# A minibinder at the surface of a Nostoc MpsC domain protein

The target was the Na+-translocating membrane potential-generating system MpsC domain-containing protein from an unclassified Nostoc.

Target sequence: MNLDIFIQELTETIKSGTEEGILKLIYFSDNAFEEFNNLGGGNVFKKMLVLPFISFKDKDLQVTISEVKLSESDRERFLKKLADKVQLECIANLTYQDKYTNISVSAPIGKIDDIYKLVFF

Starting minibinder: SRRERERNRRVRLEIRAIRFLKRLMRENPVFLQARIDWLRAIIELIDEIIRDLENADDGGSEEAQELLEELREVKEEVKELKEEFERRVAARQ

Computed backbone of the complex, before any changes:
């Protein structure tokens, strides 16, 4: 998978604003999801995962890339929680600005089994 | 009514989800700017839920008022975490 292709797909999917499409971009560990789903709220939790991106619906957002700046210990702690499969790649910086609107969201990108995902938890 | 019960159940699940996410973010406080962006979106959602409840036909009911109080409490909890992360980001600069 090419990162430039993922950035293009991410941009188009977030612009479309569909919950199911955006959710497919997001990696979340099965253990964390199972914990909340046992409380009966799996669909509600998925809705929470897509919240930062919904404001970009139907907007020509820009996506720029910046470096992951984590200490060695923070990187190790984060990756341990996500399991060994995740390789942190970069930070996606999503922006949109016009006369009335100024939206800025950042999101980490990782790679799992050669597949790029947005990675938070 | 059934509609009211279903809405109230959904709101309770939303509160639980928000507190769960808050706990996850606090337990592993990395990618602070991304977390700040997420917490801002959650605060906006809480405000939307509050407005919907305040405008509901049964908004004066005891159960709706209890949910509103809890929503205001969780909103303050999320704001406190967001402000803590903002302070950490500012300290790194």
């Amino acid at each position: 998978m090419n990162l430039d292709i993922f950035i293009q797909e991410l941009t188009e999917t977030i612009k479309s604003g569909t919950e199911e499409g955006i959710l497919k971009l997001i990696y979340f560990s099965d253990n964390a999801f199972e914990e909340f789903n046992n409380l009966g709220g799996g669909n509600v939790f998925k809705k929470m995962l897509v919240l930062p991106f919904i404001s970009f619906k139907d907007k020509d957002l820009q996506v720029t890339i910046s470096e992951v700046k984590l200490s060695e210990s923070d990187r190790e702690r984060f990756l341990k929680k996500l399991a060994d499969k995740v390789q942190l790649e970069c930070i996606a910086n999503l922006t949109y600005q016009d006369k009335y609107t100024n939206i800025s969201v950042s999101a980490p990108i990782g790679k799992i089994d050669d597949i790029y995902k947005l990675v938070f938890f | 009514s059934r509609r009211e019960r279903e809405r109230n159940r959904r709101v309770r699940l939303e509160i639980r989800a928000i507190r769960f996410l808050k706990r996850l973010m606090r337990e592993n406080p990395v990618f602070l700017q991304a977390r700040i962006d997420w917490l801002r979106a959650i605060i906006e959602l809480i405000d939307e839920i509050i407005r919907d409840l305040e405008n509901a036909d049964d908004g004066g009911s005891e159960e709706a008022q209890e949910l509103l109080e809890e929503l205001r409490e969780v909103k303050e909890e999320v704001k406190e975490l967001k402000e803590e992360f903002e302070r950490r980001v500012a300290a790194r600069q």

Nothing was measured in the laboratory; all structures and binding effects are computational predictions.

## The binder helices beside target Phe36 and Met48

The first mutant combined p.Arg16Gln in binder helix 1 with p.Leu45Ile in helix 2, and computed binding went down relative to its parent, the starting design. Gln16 settled against target Phe36, which arginine had only grazed. Leu45 had spanned target Met48 and Leu51, whereas isoleucine reached only Leu51. Either mutation could have been responsible, and neither was kept.

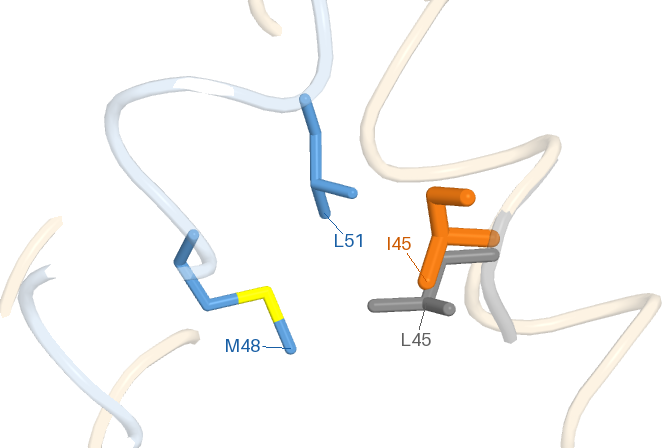
Binder p.Leu45Ile beside target Met48 and Leu51, with the old side chain in gray, the new one in orange and target residues in blue. The close-ups each come from a single predicted structure, whose polar contacts are dashed; a bond that most other predictions lack is treated as absent in the text.

Pairing p.Leu13Met with p.Phe20Leu in helix 1 gave a predicted loss. Met13 merely brushed target Gly41 and Val44, against which leucine had rested. Leu20 retained target Glu35 and Phe36 but exchanged Phe45 for Leu39. A smaller, aliphatic side chain may have suited this aromatic patch less well, although its effect was not isolated.

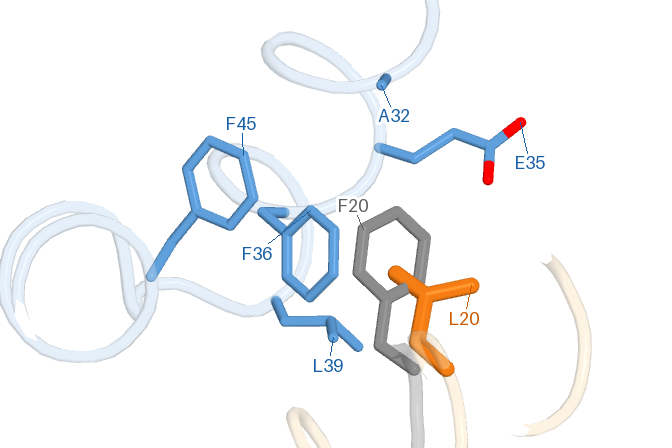
Binder p.Phe20Leu among target Glu35, Phe36, Leu39 and Phe45.

On its own, p.Leu45Ile was predicted to destabilize the complex. Isoleucine again held target Leu51 and let go of Met48. Because the two isomers are similarly hydrophobic, shape was the likely cause: leucine branches farther from the backbone and also generally suits a helix better.

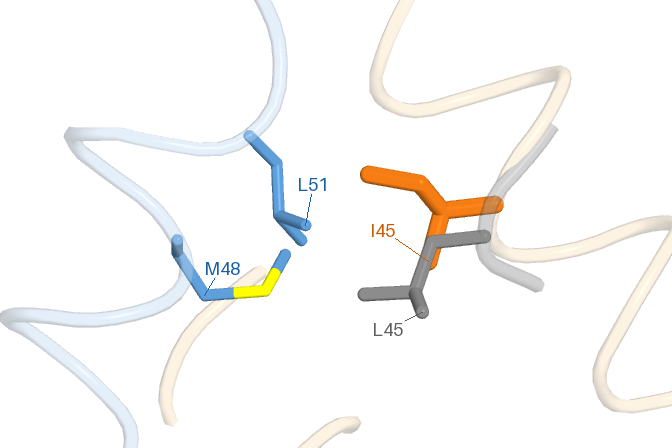
The single mutation p.Leu45Ile with target Met48 and Leu51.

## The binder loop and the target's C-terminal patch

In the loop following binder helix 1, p.Val30Lys produced a large predicted loss. Valine had nestled against target Leu70, Asp74 and Phe78, while lysine touched only Asp74. No salt bridge appeared despite the opposite charges, so the mutant seemed to surrender hydrophobic packing for little in return.

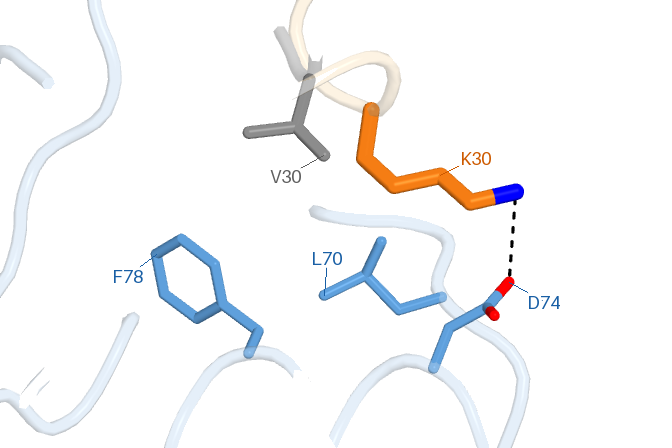
Binder p.Val30Lys near target Leu70, Asp74 and Phe78.

With p.Met25Phe in helix 1 and p.Trp38His in helix 2, computed binding went up. Phe25 lay against target Phe120, whereas methionine had met Phe121, and binder Leu21 also reached Phe120. His38 preserved tryptophan's hydrogen bond to the target Met48 backbone and its contacts with Leu49, Pro52 and Phe120, releasing Phe121. Enlarging one side chain while shrinking the other may have improved the fit around the target's terminal rings, but neither could be credited alone. The double mutant became the parent.

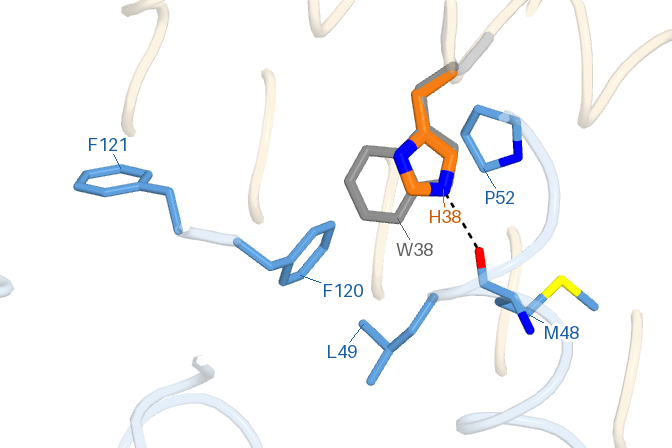
Binder p.Trp38His amid target Met48, Leu49, Pro52, Phe120 and Phe121.

## Around target Met48, Ser106 and Phe120

The helix 1 mutation p.Ile18Asn was predicted to destabilize the complex greatly. Both side chains touched target Met48, but asparagine offered a polar amide to a nonpolar partner. Binder Leu21 and Phe25 also parted from target Phe120, suggesting that the disturbance spread along the helix.

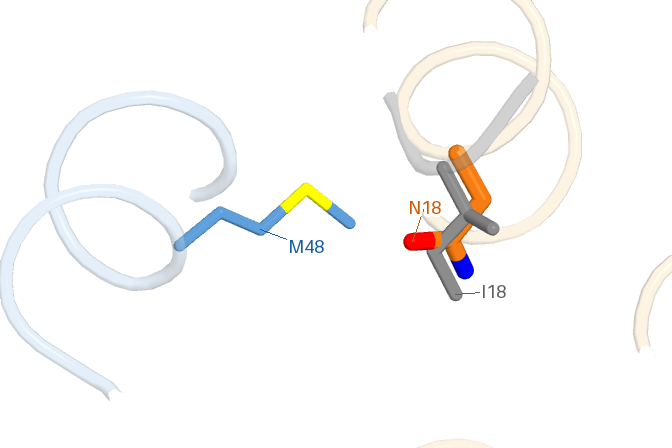
Binder p.Ile18Asn next to target Met48.

Early in helix 2, p.Ala34Ser left computed binding essentially unchanged. Serine retained alanine's main-chain hydrogen bond to target Ser106 and added a side-chain bond to that residue's backbone. The new bond may only have repaid the cost of taking the hydroxyl out of water, and the parent kept alanine.

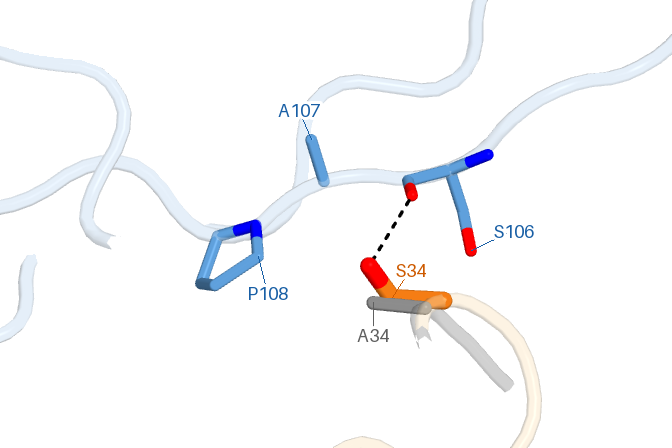
Binder p.Ala34Ser alongside target Ser106, Ala107 and Pro108.

Adding a ring hydroxyl through p.Phe25Tyr brought a predicted loss. The ring moved from target Phe120 to Phe121, and binder Leu21 lost its own hold on Phe120. The polar tip was probably awkward to accommodate in this hydrophobic cluster.

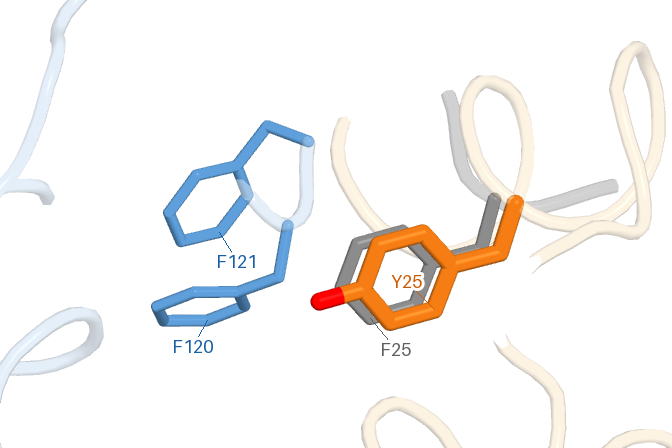
Binder p.Phe25Tyr with target Phe120 and Phe121.

In helix 2, p.Ile42Leu yielded a predicted gain. Isoleucine had scarcely reached target Leu51, whereas leucine engaged Met48. Binder Phe25 also gained Met48, while Glu14, Ala17 and Ile18 relinquished it. Moving the branch point apparently let the helices repack more favorably around this target methionine. The mutation joined Phe25 and His38 in the new parent.

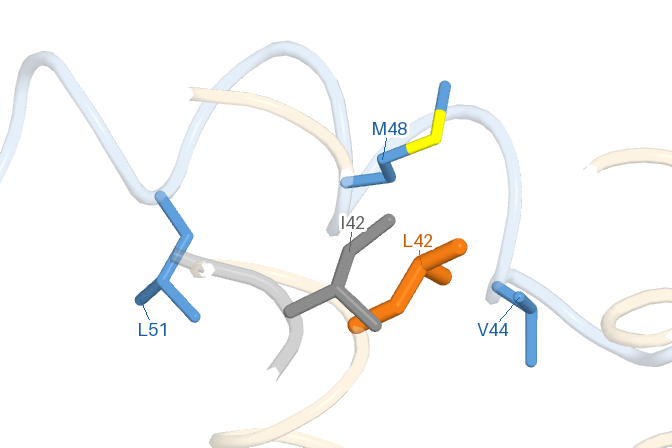
Binder p.Ile42Leu near target Val44, Met48 and Leu51.

## Helix 1 along target Phe36 to Gly41

Computed binding fell when p.Phe20Val was combined with p.Leu45Phe. Phe20 had covered target Phe36 and Leu39, which the shorter valine only skimmed. On helix 2, the new phenylalanine kept target Met48 and Leu51 but lacked the Lys47 contact that leucine made in this parent. Lost coverage at position 20, ill-fitting bulk at 45, or both could have accounted for the result.

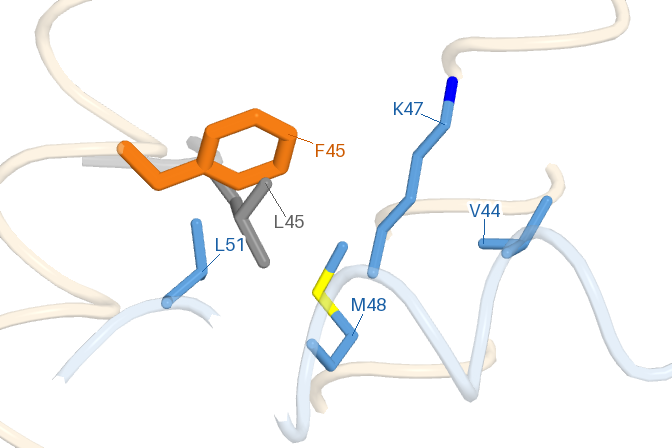
Binder p.Leu45Phe beside target Val44, Lys47, Met48 and Leu51.

Removing a side chain with p.Leu13Gly made no appreciable difference to predicted binding. Leucine had leaned on target Gly40, and glycine made only glancing contact with Leu39, Gly40 and Gly41. The leucine contact seemed dispensable, or was offset as binder Ala17 and Ile18 met target Gly41 and Val44, respectively. The parent was retained.

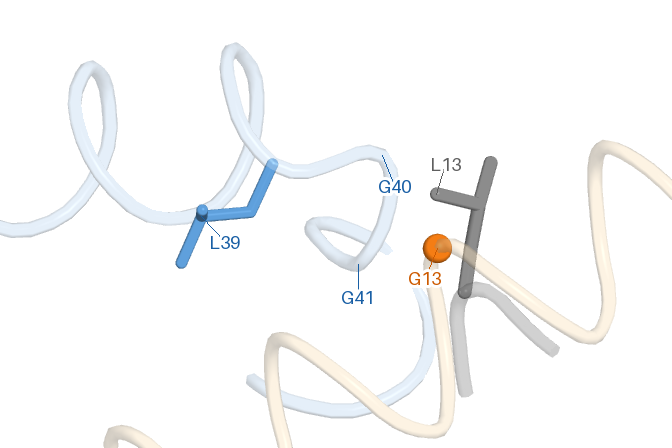
Binder p.Leu13Gly opposite target Leu39, Gly40 and Gly41.

One helical turn along, p.Ala17Val was predicted to be neutral. Alanine had hardly touched target Gly41, while valine reached Phe36, Leu39 and Gly41, and binder Leu13 left Gly40. The contacts did not explain why the added packing brought no benefit. Valine was not carried forward.

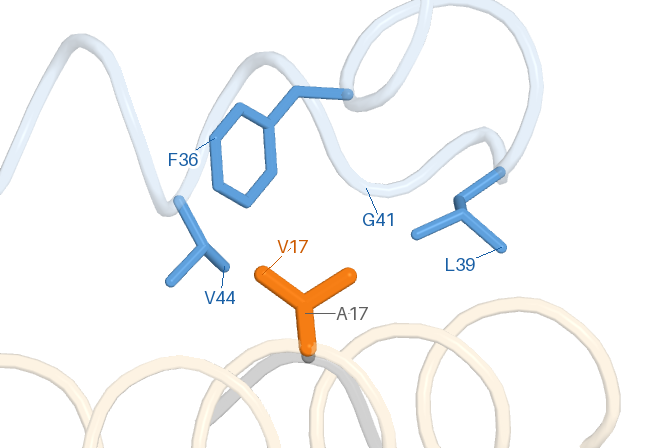
Binder p.Ala17Val among target Phe36, Leu39, Gly41 and Val44.

## The binder loop and helix 2

Together, p.Asn28Phe in the loop and p.Ala41Lys in helix 2 sent computed binding sharply down. Phe28 lay along target Arg77, Lys81 and Leu82, where asparagine had made little contact. Ala41 had fitted against target Met48, Leu51 and Pro52, but lysine retained only Leu51. A long, charged side chain in a snug nonpolar site was a plausible cause, though the loop mutation could also have contributed.

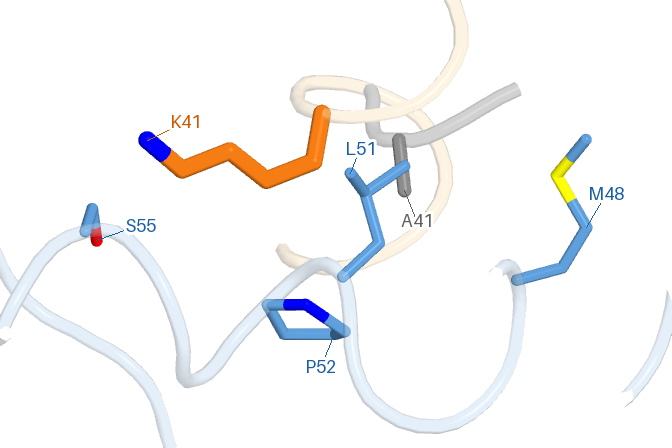
Binder p.Ala41Lys with target Met48, Leu51, Pro52 and Ser55.

After p.Ala34Thr, computed binding stayed about level. Threonine maintained the contact that alanine now made with target Phe120, added Pro108 and formed a hydrogen bond to the Ser106 backbone. Like serine, it suggested that this site had room for a small, uncharged polar group without needing one. The parent stayed as it was.

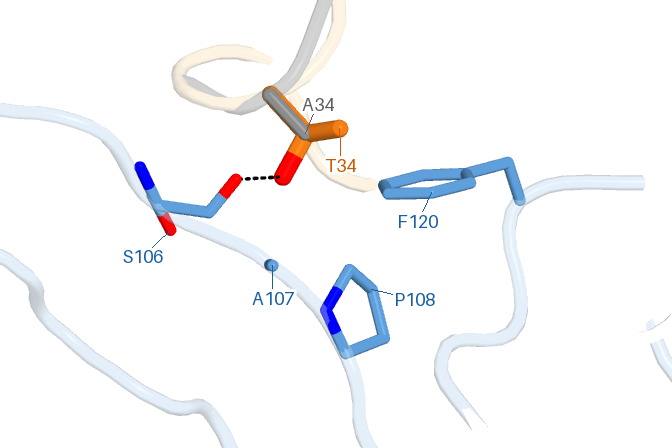
Binder p.Ala34Thr near target Ser106, Ala107, Pro108 and Phe120.

## The target's aromatic side chains

A mutant carrying p.Leu21Asp in helix 1 and p.Arg35Leu in helix 2 showed a large predicted loss. Leu21 had bridged target Phe36, Phe45 and Met48, of which aspartate kept only Phe45. Arg35 had donated a hydrogen bond to the target Phe120 backbone and rested against Phe121, whereas leucine found no lasting partner. Placing a carboxylate among hydrophobic groups and removing a polar anchor were both likely to be costly, but their shares could not be separated.

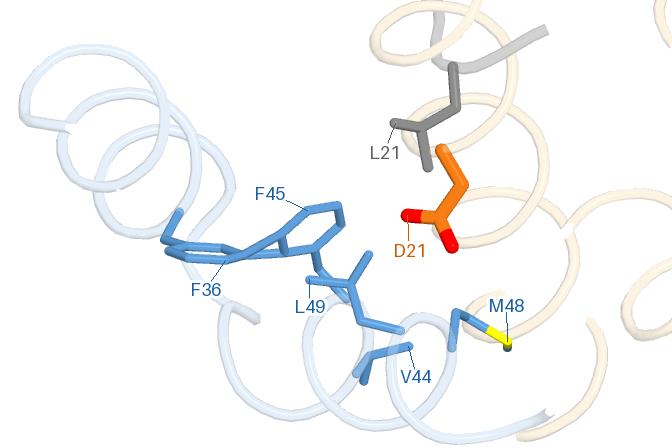
Binder p.Leu21Asp amid target Phe36, Val44, Phe45, Met48 and Leu49.

The helix 1 pair p.Phe20Tyr and p.Phe25Arg was predicted to destabilize the complex severely. Tyr20 kept target Phe36 and Leu39 and added a hydrogen bond to Glu35. Arg25 stayed against target Phe121 and bonded to its backbone but abandoned Met48, while binder Arg35 lost its bond to Phe120. The new hydrogen bonds apparently could not make up for the lost interactions and the cost of desolvating polar groups.

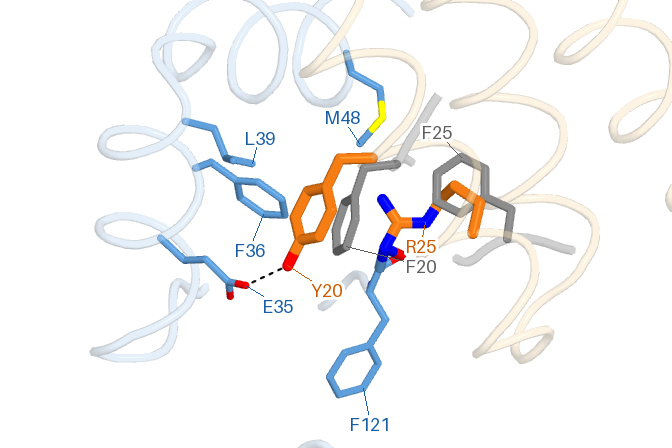
Binder p.Phe20Tyr and p.Phe25Arg with target Glu35, Phe36, Leu39, Met48 and Phe121.

## The flanks near target Gly40, Leu51 and Pro108

Introducing a charge through p.Leu13Glu gave neither a clear predicted gain nor a loss. Glutamate touched target Gly40 just as leucine had, and the other contacts held. As with glycine, position 13 behaved like a permissive edge site in this parent, and the mutation was not adopted.

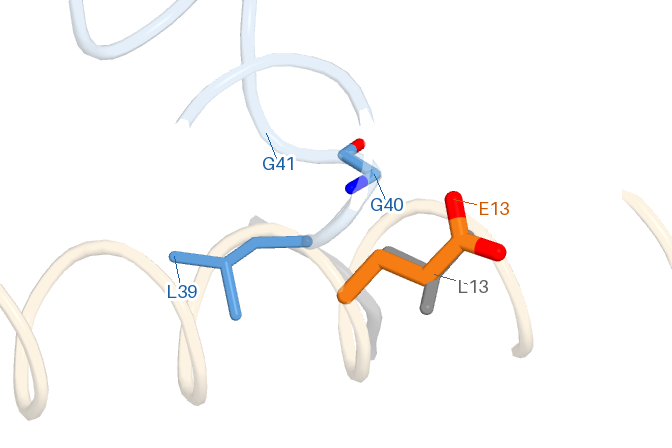
Binder p.Leu13Glu beside target Leu39, Gly40 and Gly41.

Combining p.Leu42Met with p.Leu45Gly in helix 2 lowered computed binding. Met42 gave up target Met48 and only grazed Leu51, while Gly45 retained none of leucine's contacts with Lys47, Met48 and Leu51. The binder also shifted on the target. Lost hydrophobic support, perhaps compounded by glycine's flexibility within a helix, offered a likely explanation.

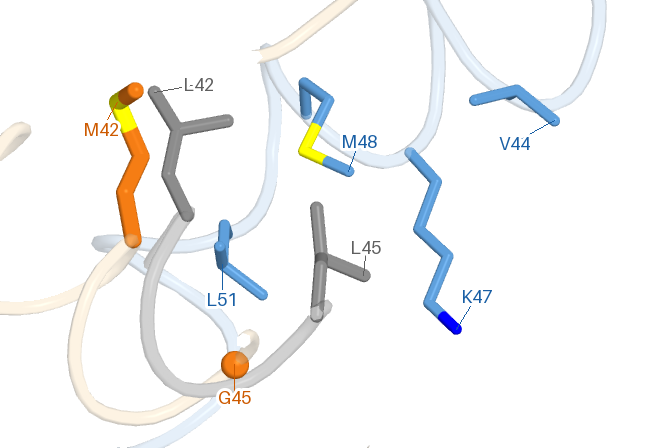
Binder p.Leu42Met and p.Leu45Gly near target Val44, Lys47, Met48 and Leu51.

For p.Phe20Val with p.Ala34Asp, the predicted loss was large. Valine here kept phenylalanine's target partners, Phe36 and Leu39, and added Glu35, though with less surface to offer. Asp34 traded target Phe120 for Pro108, and neighboring binder Gln33 lost Ser106. A site that accepted neutral hydroxyls may have been too enclosed for a charge, but neither mutation was examined alone.

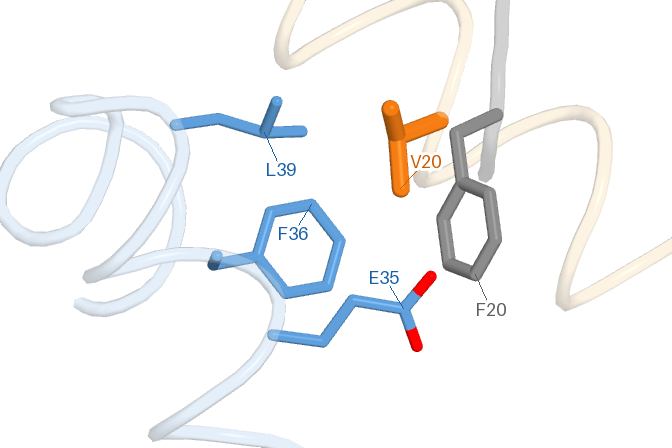
Binder p.Phe20Val opposite target Glu35, Phe36 and Leu39.

## The interface as a whole

The best design carried p.Met25Phe, p.Trp38His and p.Ile42Leu. It showed a large predicted gain over the starting minibinder, and its interface was modelled with confidence.

Final sequence: SRRERERNRRVRLEIRAIRFLKRLFRENPVFLQARIDHLRALIELIDEIIRDLENADDGGSEEAQELLEELREVKEEVKELKEEFERRVAARQ

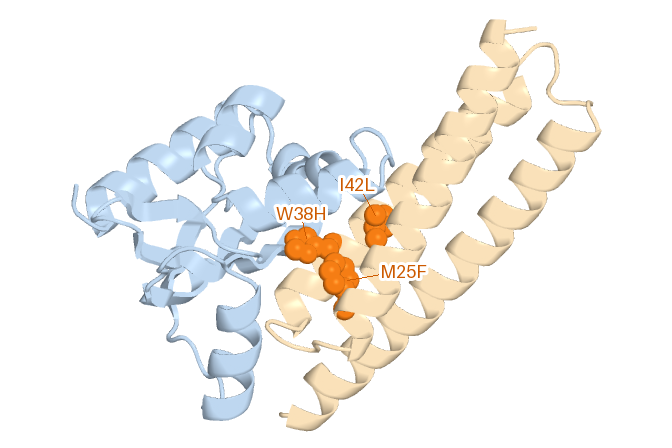
The whole final complex, with the target in pale blue, the binder in pale orange and side chains that differ from the start as orange spheres.

The predictions favored a closely fitted hydrophobic surface around target Met48 and the nearby aromatic rings. On binder helix 1, this meant phenylalanine at 20 and 25, leucine at 21 and a nonpolar residue at 18. On helix 2, it meant a small alanine at 41 and leucine rather than isoleucine at 42 and 45, with His38 favored in company with Phe25. In the loop, Val30 met target Leu70, and Phe31, which was never varied, lay among target Leu70, Phe78, Leu88, Ile91 and Pro108. Binder Arg35 and the likewise unvaried Asp37 supplied hydrogen bonds to the target backbone at Phe120 and Ser106, respectively.

Binder position 13 tolerated glycine or glutamate, 17 tolerated valine, and 34 accepted serine or threonine. The predictions argued against polar or charged replacements at 18, 25 and 30 and, on the weaker evidence of double mutants, against charges at 21, 34 and 41 or the replacement of Phe20 or Arg35. Added hydrogen bonds brought no predicted gain here; what the predictions favored was the shape of the side chains meeting the target's nonpolar surface.